Biochemist: The target is the phage gp6-like head-tail connector protein from Bradymonadales.

Target sequence: MTDIFNKLHAAVEIIFWADTRTGMLEALQEAAEPILALRAEEFGDEASRSELRYIQEILEEYSGVEGFYSSDVRNEVREALAMVLALYRREVGR

Starting minibinder: MEEEEISEEEIEEEAERYQEVAEDIVDRLIEIFRNPGEDDEEKLEILEEVLEELLSAAKERPEVVNDPLSYQLLLAVNLLELLRIIRKRNQ

Structure prediction before any mutation:
Amino acid sequence: MTDIFNKLHAAVEIIFWADTRTGMLEALQEAAEPILALRAEEFGDEASRSELRYIQEILEEYSGVEGFYSSDVRNEVREALAMVLALYRREVGR
Amino acid sequence: MEEEEISEEEIEEEAERYQEVAEDIVDRLIEIFRNPGEDDEEKLEILEEVLEELLSAAKERPEVVNDPLSYQLLLAVNLLELLRIIRKRNQ
Repeated sequence: MTDIFNKLHAAVEIIFWADTRTGMLEALQEAAEPILALRAEEFGDEASRSELRYIQEILEEYSGVEGFYSSDVRNEVREALAMVLALYRREVGR
Repeated sequence: MEEEEISEEEIEEEAERYQEVAEDIVDRLIEIFRNPGEDDEEKLEILEEVLEELLSAAKERPEVVNDPLSYQLLLAVNLLELLRIIRKRNQ
């Protein structure tokens, strides 16, 4: 699972450096490459697989979206960010 | 609420303070992540206390929580948890 750790670490590091004033969706989009390189079947538990699919669906659904967006979109993006961080914490905590 | 004008000014001042505190917490947590030091546990304890106070205040005053603050709080909570996991693994 070293490959999973490396991809999650890359994504989380990008998220840490994102300018919070530019928005949560932009932070998630900047981290998209390592996130989209992950495959759900690489994770051994259903929670992690479900979370990865959700994150990737959010990235795909809002691809290219910039500017102001609704509170529903912001809540979904916030959940996706939290899931990226949870996946990484799980990998670090093994 | 009868005195909206006074209350609105106070809310704006608190929102600015909340945002400044949240930004400082995140910046300090990122610095610990990048440059681990010997007094990090003490710093983390202080940052956790400040973060808990800020989270409690935000729950009581949801009108001061905007998108940047919400994001900063998300980062701070998760960074703190991450750093404690990393430190436990490195012991």

Structural biologist: Every structure and binding verdict here comes from computation rather than experiment.

Biochemist: Would ordering the binder with E23Q/L82I give me a better predicted binder than I have now?

Structural biologist: Yes, a far better one, and it becomes the running best. In binder helix 1, position 23 trades a salt bridge with target R21 for a hydrogen bond to target T20. In helix 3, I82 keeps leucine's contacts with target Y88 and R89 but leaves F16 and V92. Binder D67 also gains a salt bridge to target R78. Neither edit can take the credit alone.

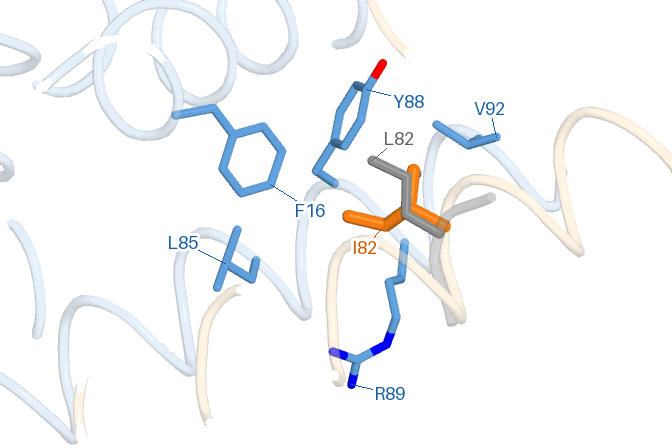
L82I near target F16, Y88, R89 and V92, with the old side chain gray, the new one orange and target residues blue. The close-ups each come from a single predicted structure, whose polar contacts are dashed; some don't hold up in repeat predictions, and the text doesn't count them.

Biochemist: Where does D67W fall in the predictions: stronger binder, weaker, or no change?

Structural biologist: Weaker, so D67 stays. Tryptophan lies against target M24, R74 and N75, but gives up the salt bridges to R74 and R78. Extra packing apparently cannot replace a negative charge beside these arginines.

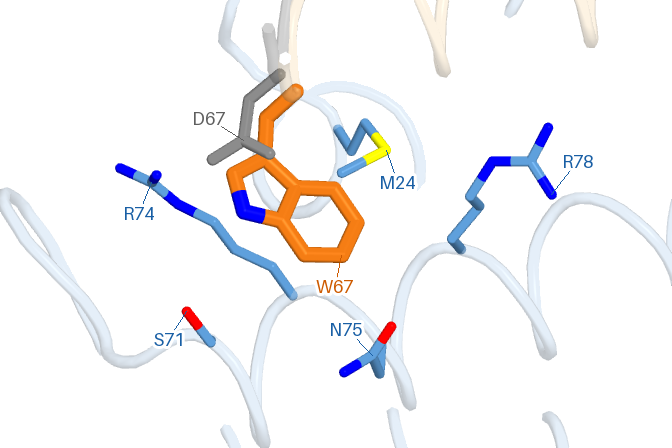
D67W with target M24, R74, N75 and R78.

Biochemist: Is it correct that R89T is predicted to outperform the running best?

Structural biologist: No, it underperforms badly. The binder's arginine rests on target V92 and hydrogen-bonds to its backbone. Threonine is probably too short to do that, though the model cannot place this design reliably.

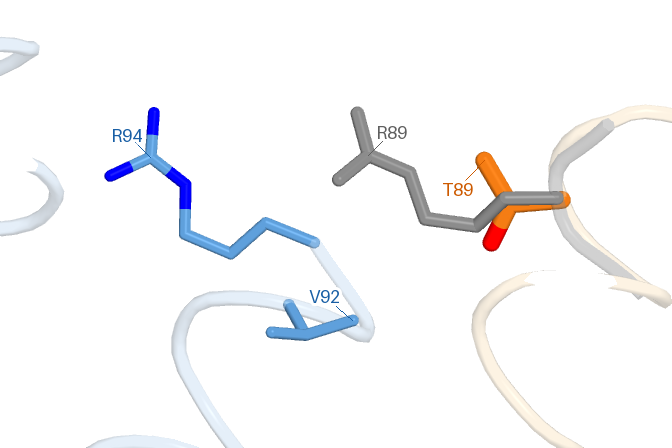
R89T with target V92 and R94.

Biochemist: Would you class L75F as predicted to enhance affinity, reduce it, or be neutral?

Structural biologist: To reduce it sharply. Binder L75, in helix 3, sits against target F16. Phenylalanine yields no trustworthy binding arrangement; perhaps a rigid ring cannot fit where leucine does.

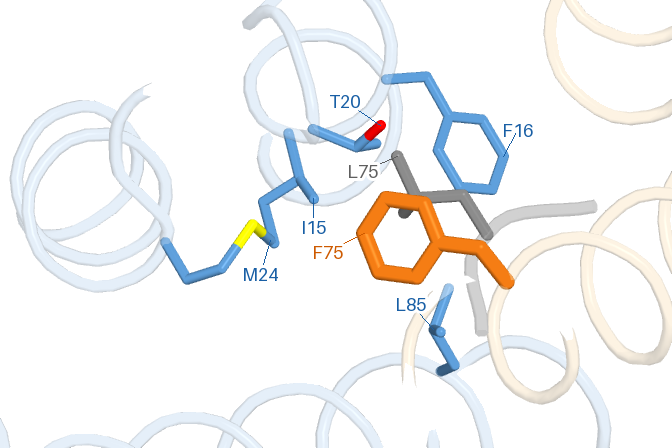
L75F with target I15, F16, T20 and L85.

Biochemist: Is N78W expected to bind less well than the running best?

Structural biologist: Yes, much less well. Binder N78 touches target L85 and hydrogen-bonds to target R89. Tryptophan spreads over L85, A86 and R89 but loses that bond, suggesting this spot suits a compact polar group.

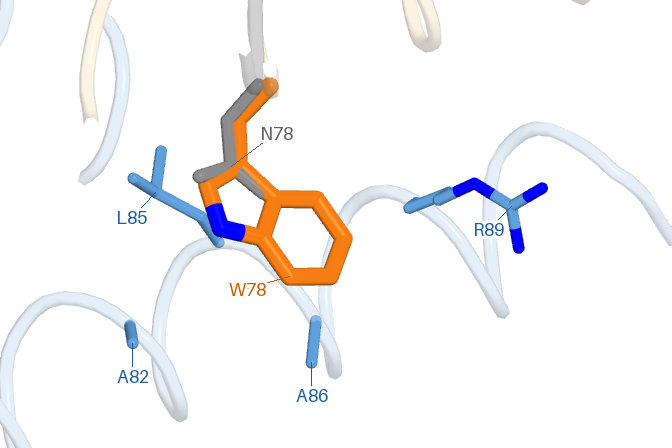
N78W with target L85, A86 and R89.

Biochemist: Would ordering Q23T get me a better predicted binder?

Structural biologist: No, a worse one. The binder's glutamine hydrogen-bonds to target T20, whereas threonine makes no lasting contact with the target. It is polar too, but likely lacks the reach.

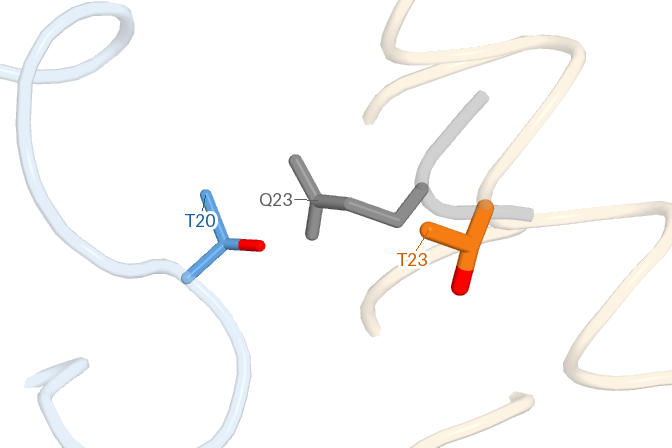
Q23T with target T20.

Biochemist: Sort I85Y by its prediction: stronger, weaker, or unchanged?

Structural biologist: Much weaker. Binder I85, in helix 3, nestles against target R89 and V92. The tyrosine design has no dependable docked position, so crowding by the ring is only a guess.

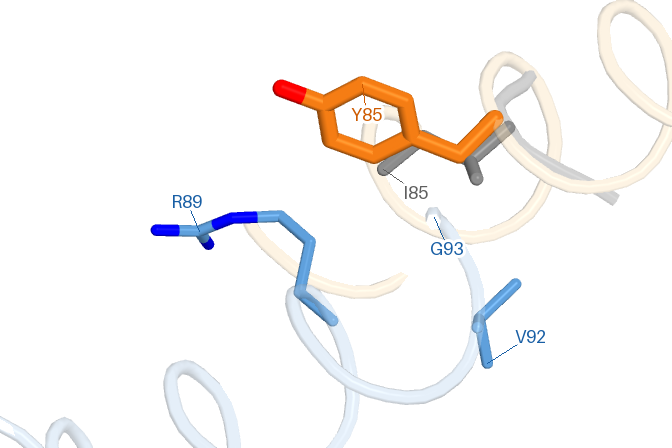
I85Y with target R89, V92 and G93.

Biochemist: Is L74A predicted to outperform the running best?

Structural biologist: No, it falls far short. Binder L74, also in helix 3, meets target A82, and with alanine the model is unsure how the proteins meet. Leucine may fill a space that a methyl group cannot.

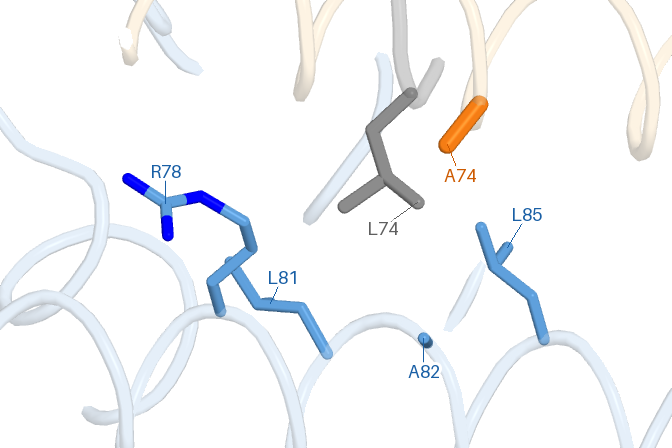
L74A with target R78, L81, A82 and L85.

Biochemist: How does F33W classify for predicted affinity: enhancing, reducing, or neutral?

Structural biologist: Enhancing, and it joins the running best. Binder F33, in helix 1, contacts target H9, E13, F16 and Y88. Tryptophan keeps them all, reaches V12 and hydrogen-bonds to Y88. Its larger ring and NH group seem to suit this partly polar, aromatic patch.

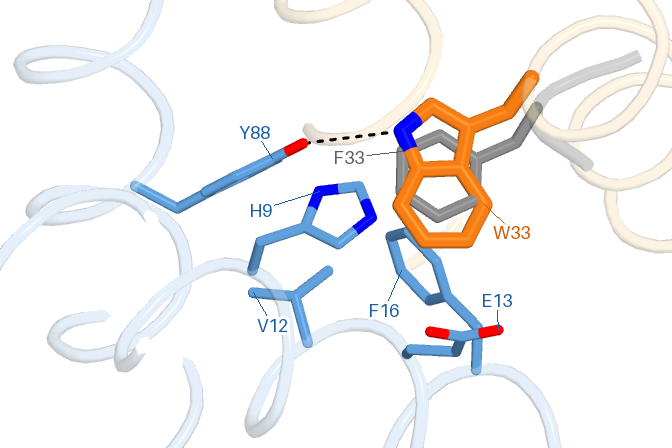
F33W with target H9, V12, E13, F16 and Y88.

Biochemist: Would L74Y bind less well in the model?

Structural biologist: Yes, far less well. Tyrosine keeps target A82 and adds L85, while binder Y71 loses touch with target G23. The ring may be nudging neighbouring residues out of place.

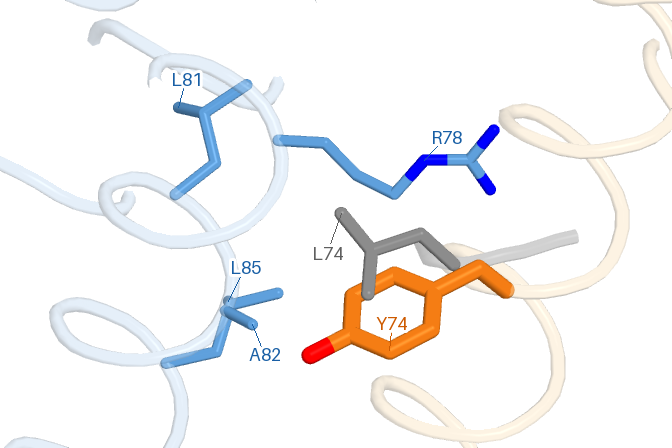
L74Y with target L81, A82 and L85.

Biochemist: If I order D67E/L79Y, should I expect a better binder?

Structural biologist: No, a much worse one is predicted. Binder E67 keeps the salt bridge to target R74 but no longer lies against its side chain. Binder Y79 touches target F16, as leucine does. Those small differences hardly explain the drop, and either edit could be responsible.

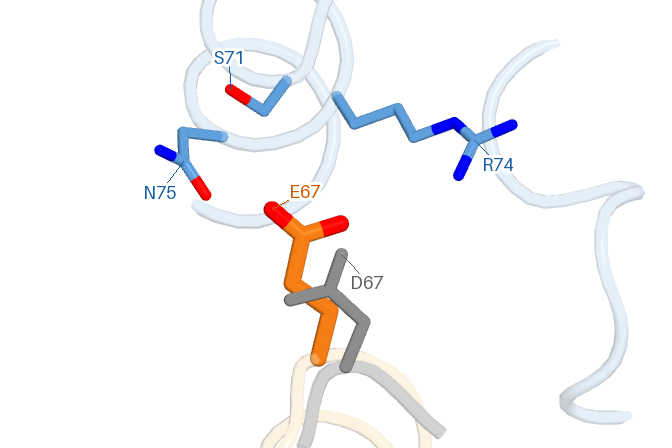
D67E with target S71, R74 and N75, the old binder laid onto the new pose.

Biochemist: Which predicted bin takes L74K: stronger, weaker, or no change?

Structural biologist: Weaker, by a wide margin. Lysine only grazes target A82. Binder D67 shifts to target N75 and loses its salt bridge to R74, while binder Q23 and S70 lose their hydrogen bonds to target T20 and R78. A charge on this nonpolar spot seems to unsettle the wider interface.

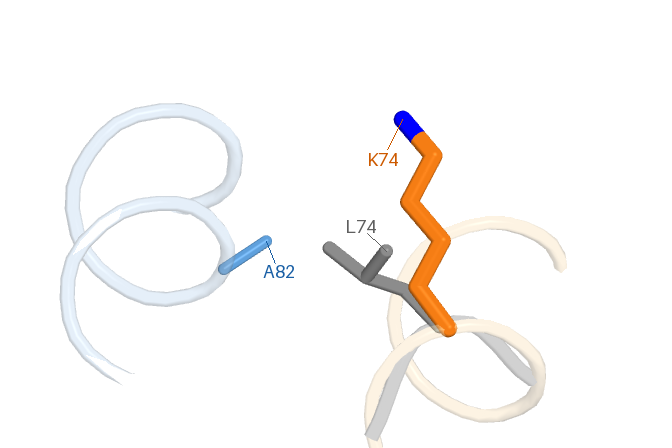
L74K with target A82, the old binder laid onto the new pose.

Biochemist: Is it fair to say R34F beats the running best in predicted binding?

Structural biologist: No, it underperforms. Binder R34, in helix 1, lies on target W17 and forms a salt bridge with E13. Phenylalanine touches both but cannot pair charges, and binder W33 loses its hydrogen bond to target Y88. Arginine probably fits because it offers both packing and charge.

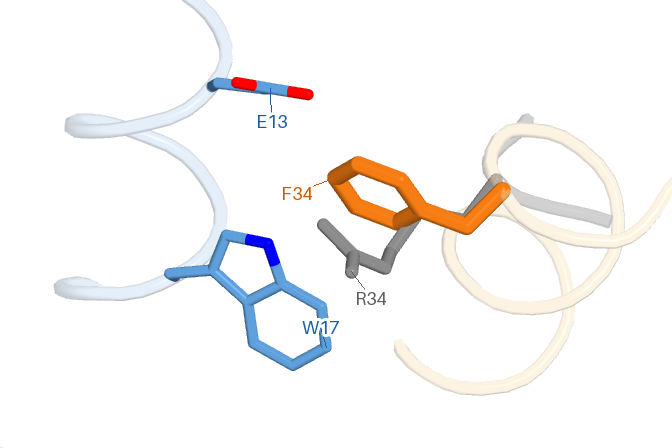
R34F with target E13 and W17.

Biochemist: Is L75H modelled as affinity-enhancing, affinity-reducing, or neutral?

Structural biologist: Strongly affinity-reducing. Histidine still touches target F16, and contacts elsewhere change little, so they leave the loss largely unexplained. Together with the phenylalanine result, it suggests this position prefers an aliphatic side chain to a ring.

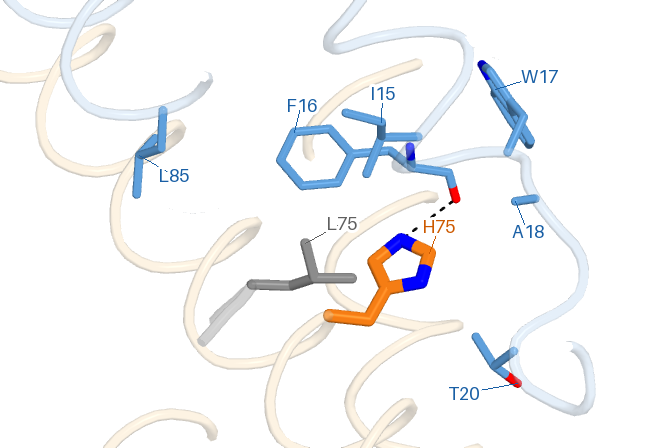
L75H with target I15, F16, W17 and T20.

Biochemist: Is Y71F predicted to bind less well than the running best?

Structural biologist: No, better, so it is carried forward. Binder Y71, in helix 3, contacts target T20, G23 and M24. Phenylalanine keeps these and adds I15, A27 and L81. Without the hydroxyl, the ring can plausibly settle further into this mostly hydrophobic pocket.

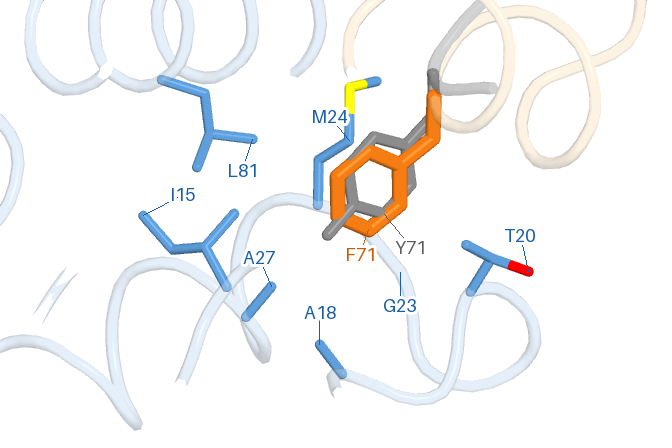
Y71F with target I15, T20, G23, M24, A27 and L81.

Biochemist: Would ordering I30R give me a better binder, by prediction?

Structural biologist: No, an equivalent one, so I30 stays. Isoleucine rests on target F16; arginine instead lies on W17 and hydrogen-bonds to the backbone of F16 and A18. Binder W33 swaps its hydrogen bond from target Y88 to E13, and binder F71 trades target I15 for A18. Gains and losses appear to cancel.

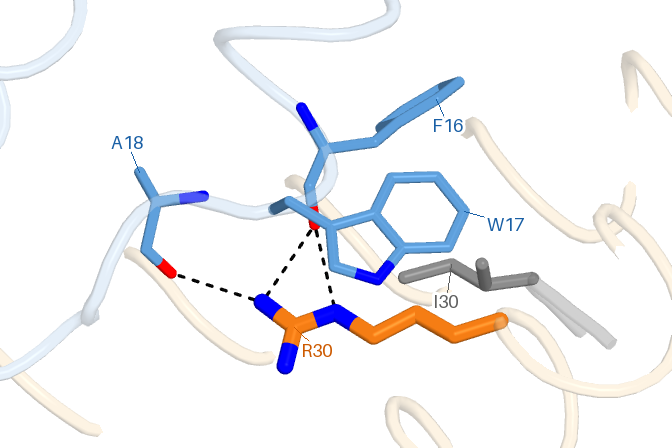
I30R with target F16, W17 and A18.

Biochemist: Sort L74W for me: predicted stronger, weaker, or unchanged?

Structural biologist: Far weaker. Leucine here touches target R78 and A82. Tryptophan leaves R78 and covers L81, A82 and L85, while binder F71 loses target I15. Since smaller, charged and aromatic replacements all fare poorly, leucine's particular size and shape probably matter.

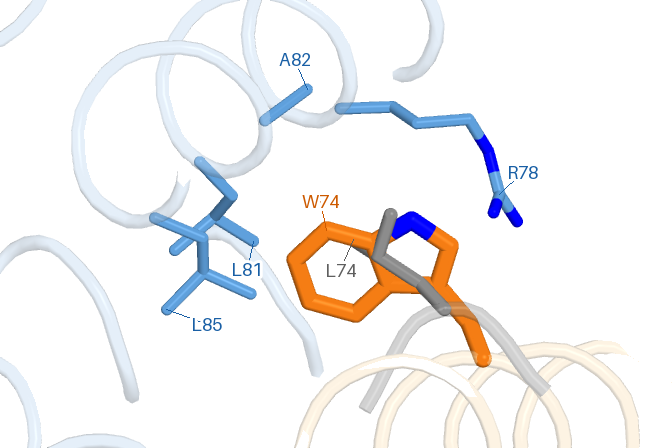
L74W with target R78, L81, A82 and L85.

Biochemist: Which design comes out best overall?

Structural biologist: The one carrying E23Q/F33W/Y71F/L82I. It is predicted to bind far better than the start, with a confidently modelled interface.

Its sequence is: MEEEEISEEEIEEEAERYQEVAQDIVDRLIEIWRNPGEDDEEKLEILEEVLEELLSAAKERPEVVNDPLSFQLLLAVNLLEILRIIRKRNQ

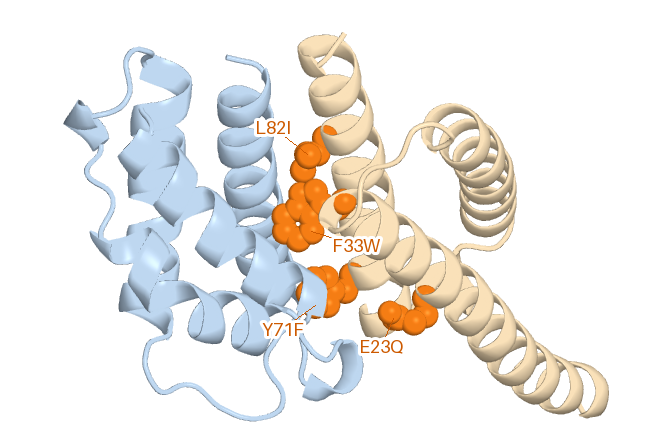
The final complex, with the target pale blue, the binder pale orange and side chains that differ from the start as orange spheres.

Biochemist: What does this target want from a binder?

Structural biologist: The predictions favor a closely fitted hydrophobic core with polar contacts around it. Binder helix 3 carries most of it: phenylalanine at 71 in the pocket around target M24, leucines at 74 against target A82 and at 75 and 79 against target F16, and isoleucines at 82 and 85 along the target's Y88 to V92 stretch. Helix 1 adds tryptophan at 33 beside target F16 and Y88, while position 30 accepts isoleucine or arginine.

Around that core, they favor binder R34 opposite target E13, binder D67 opposite target R74, binder N78 and E81 at target R89, and binder R89 reaching the backbone of target V92 and R94. Glutamine does better than threonine at binder position 23, although its bond to target T20 is not evident in the final model.

The predictions argue against rings at binder positions 74, 75, 78 and 85, shrinking or charging L74, shortening R89, and trading the salt bridges at 34 and 67 for aromatic packing. Added bulk helps at 33, but elsewhere touching more of the target often comes with weaker predicted binding.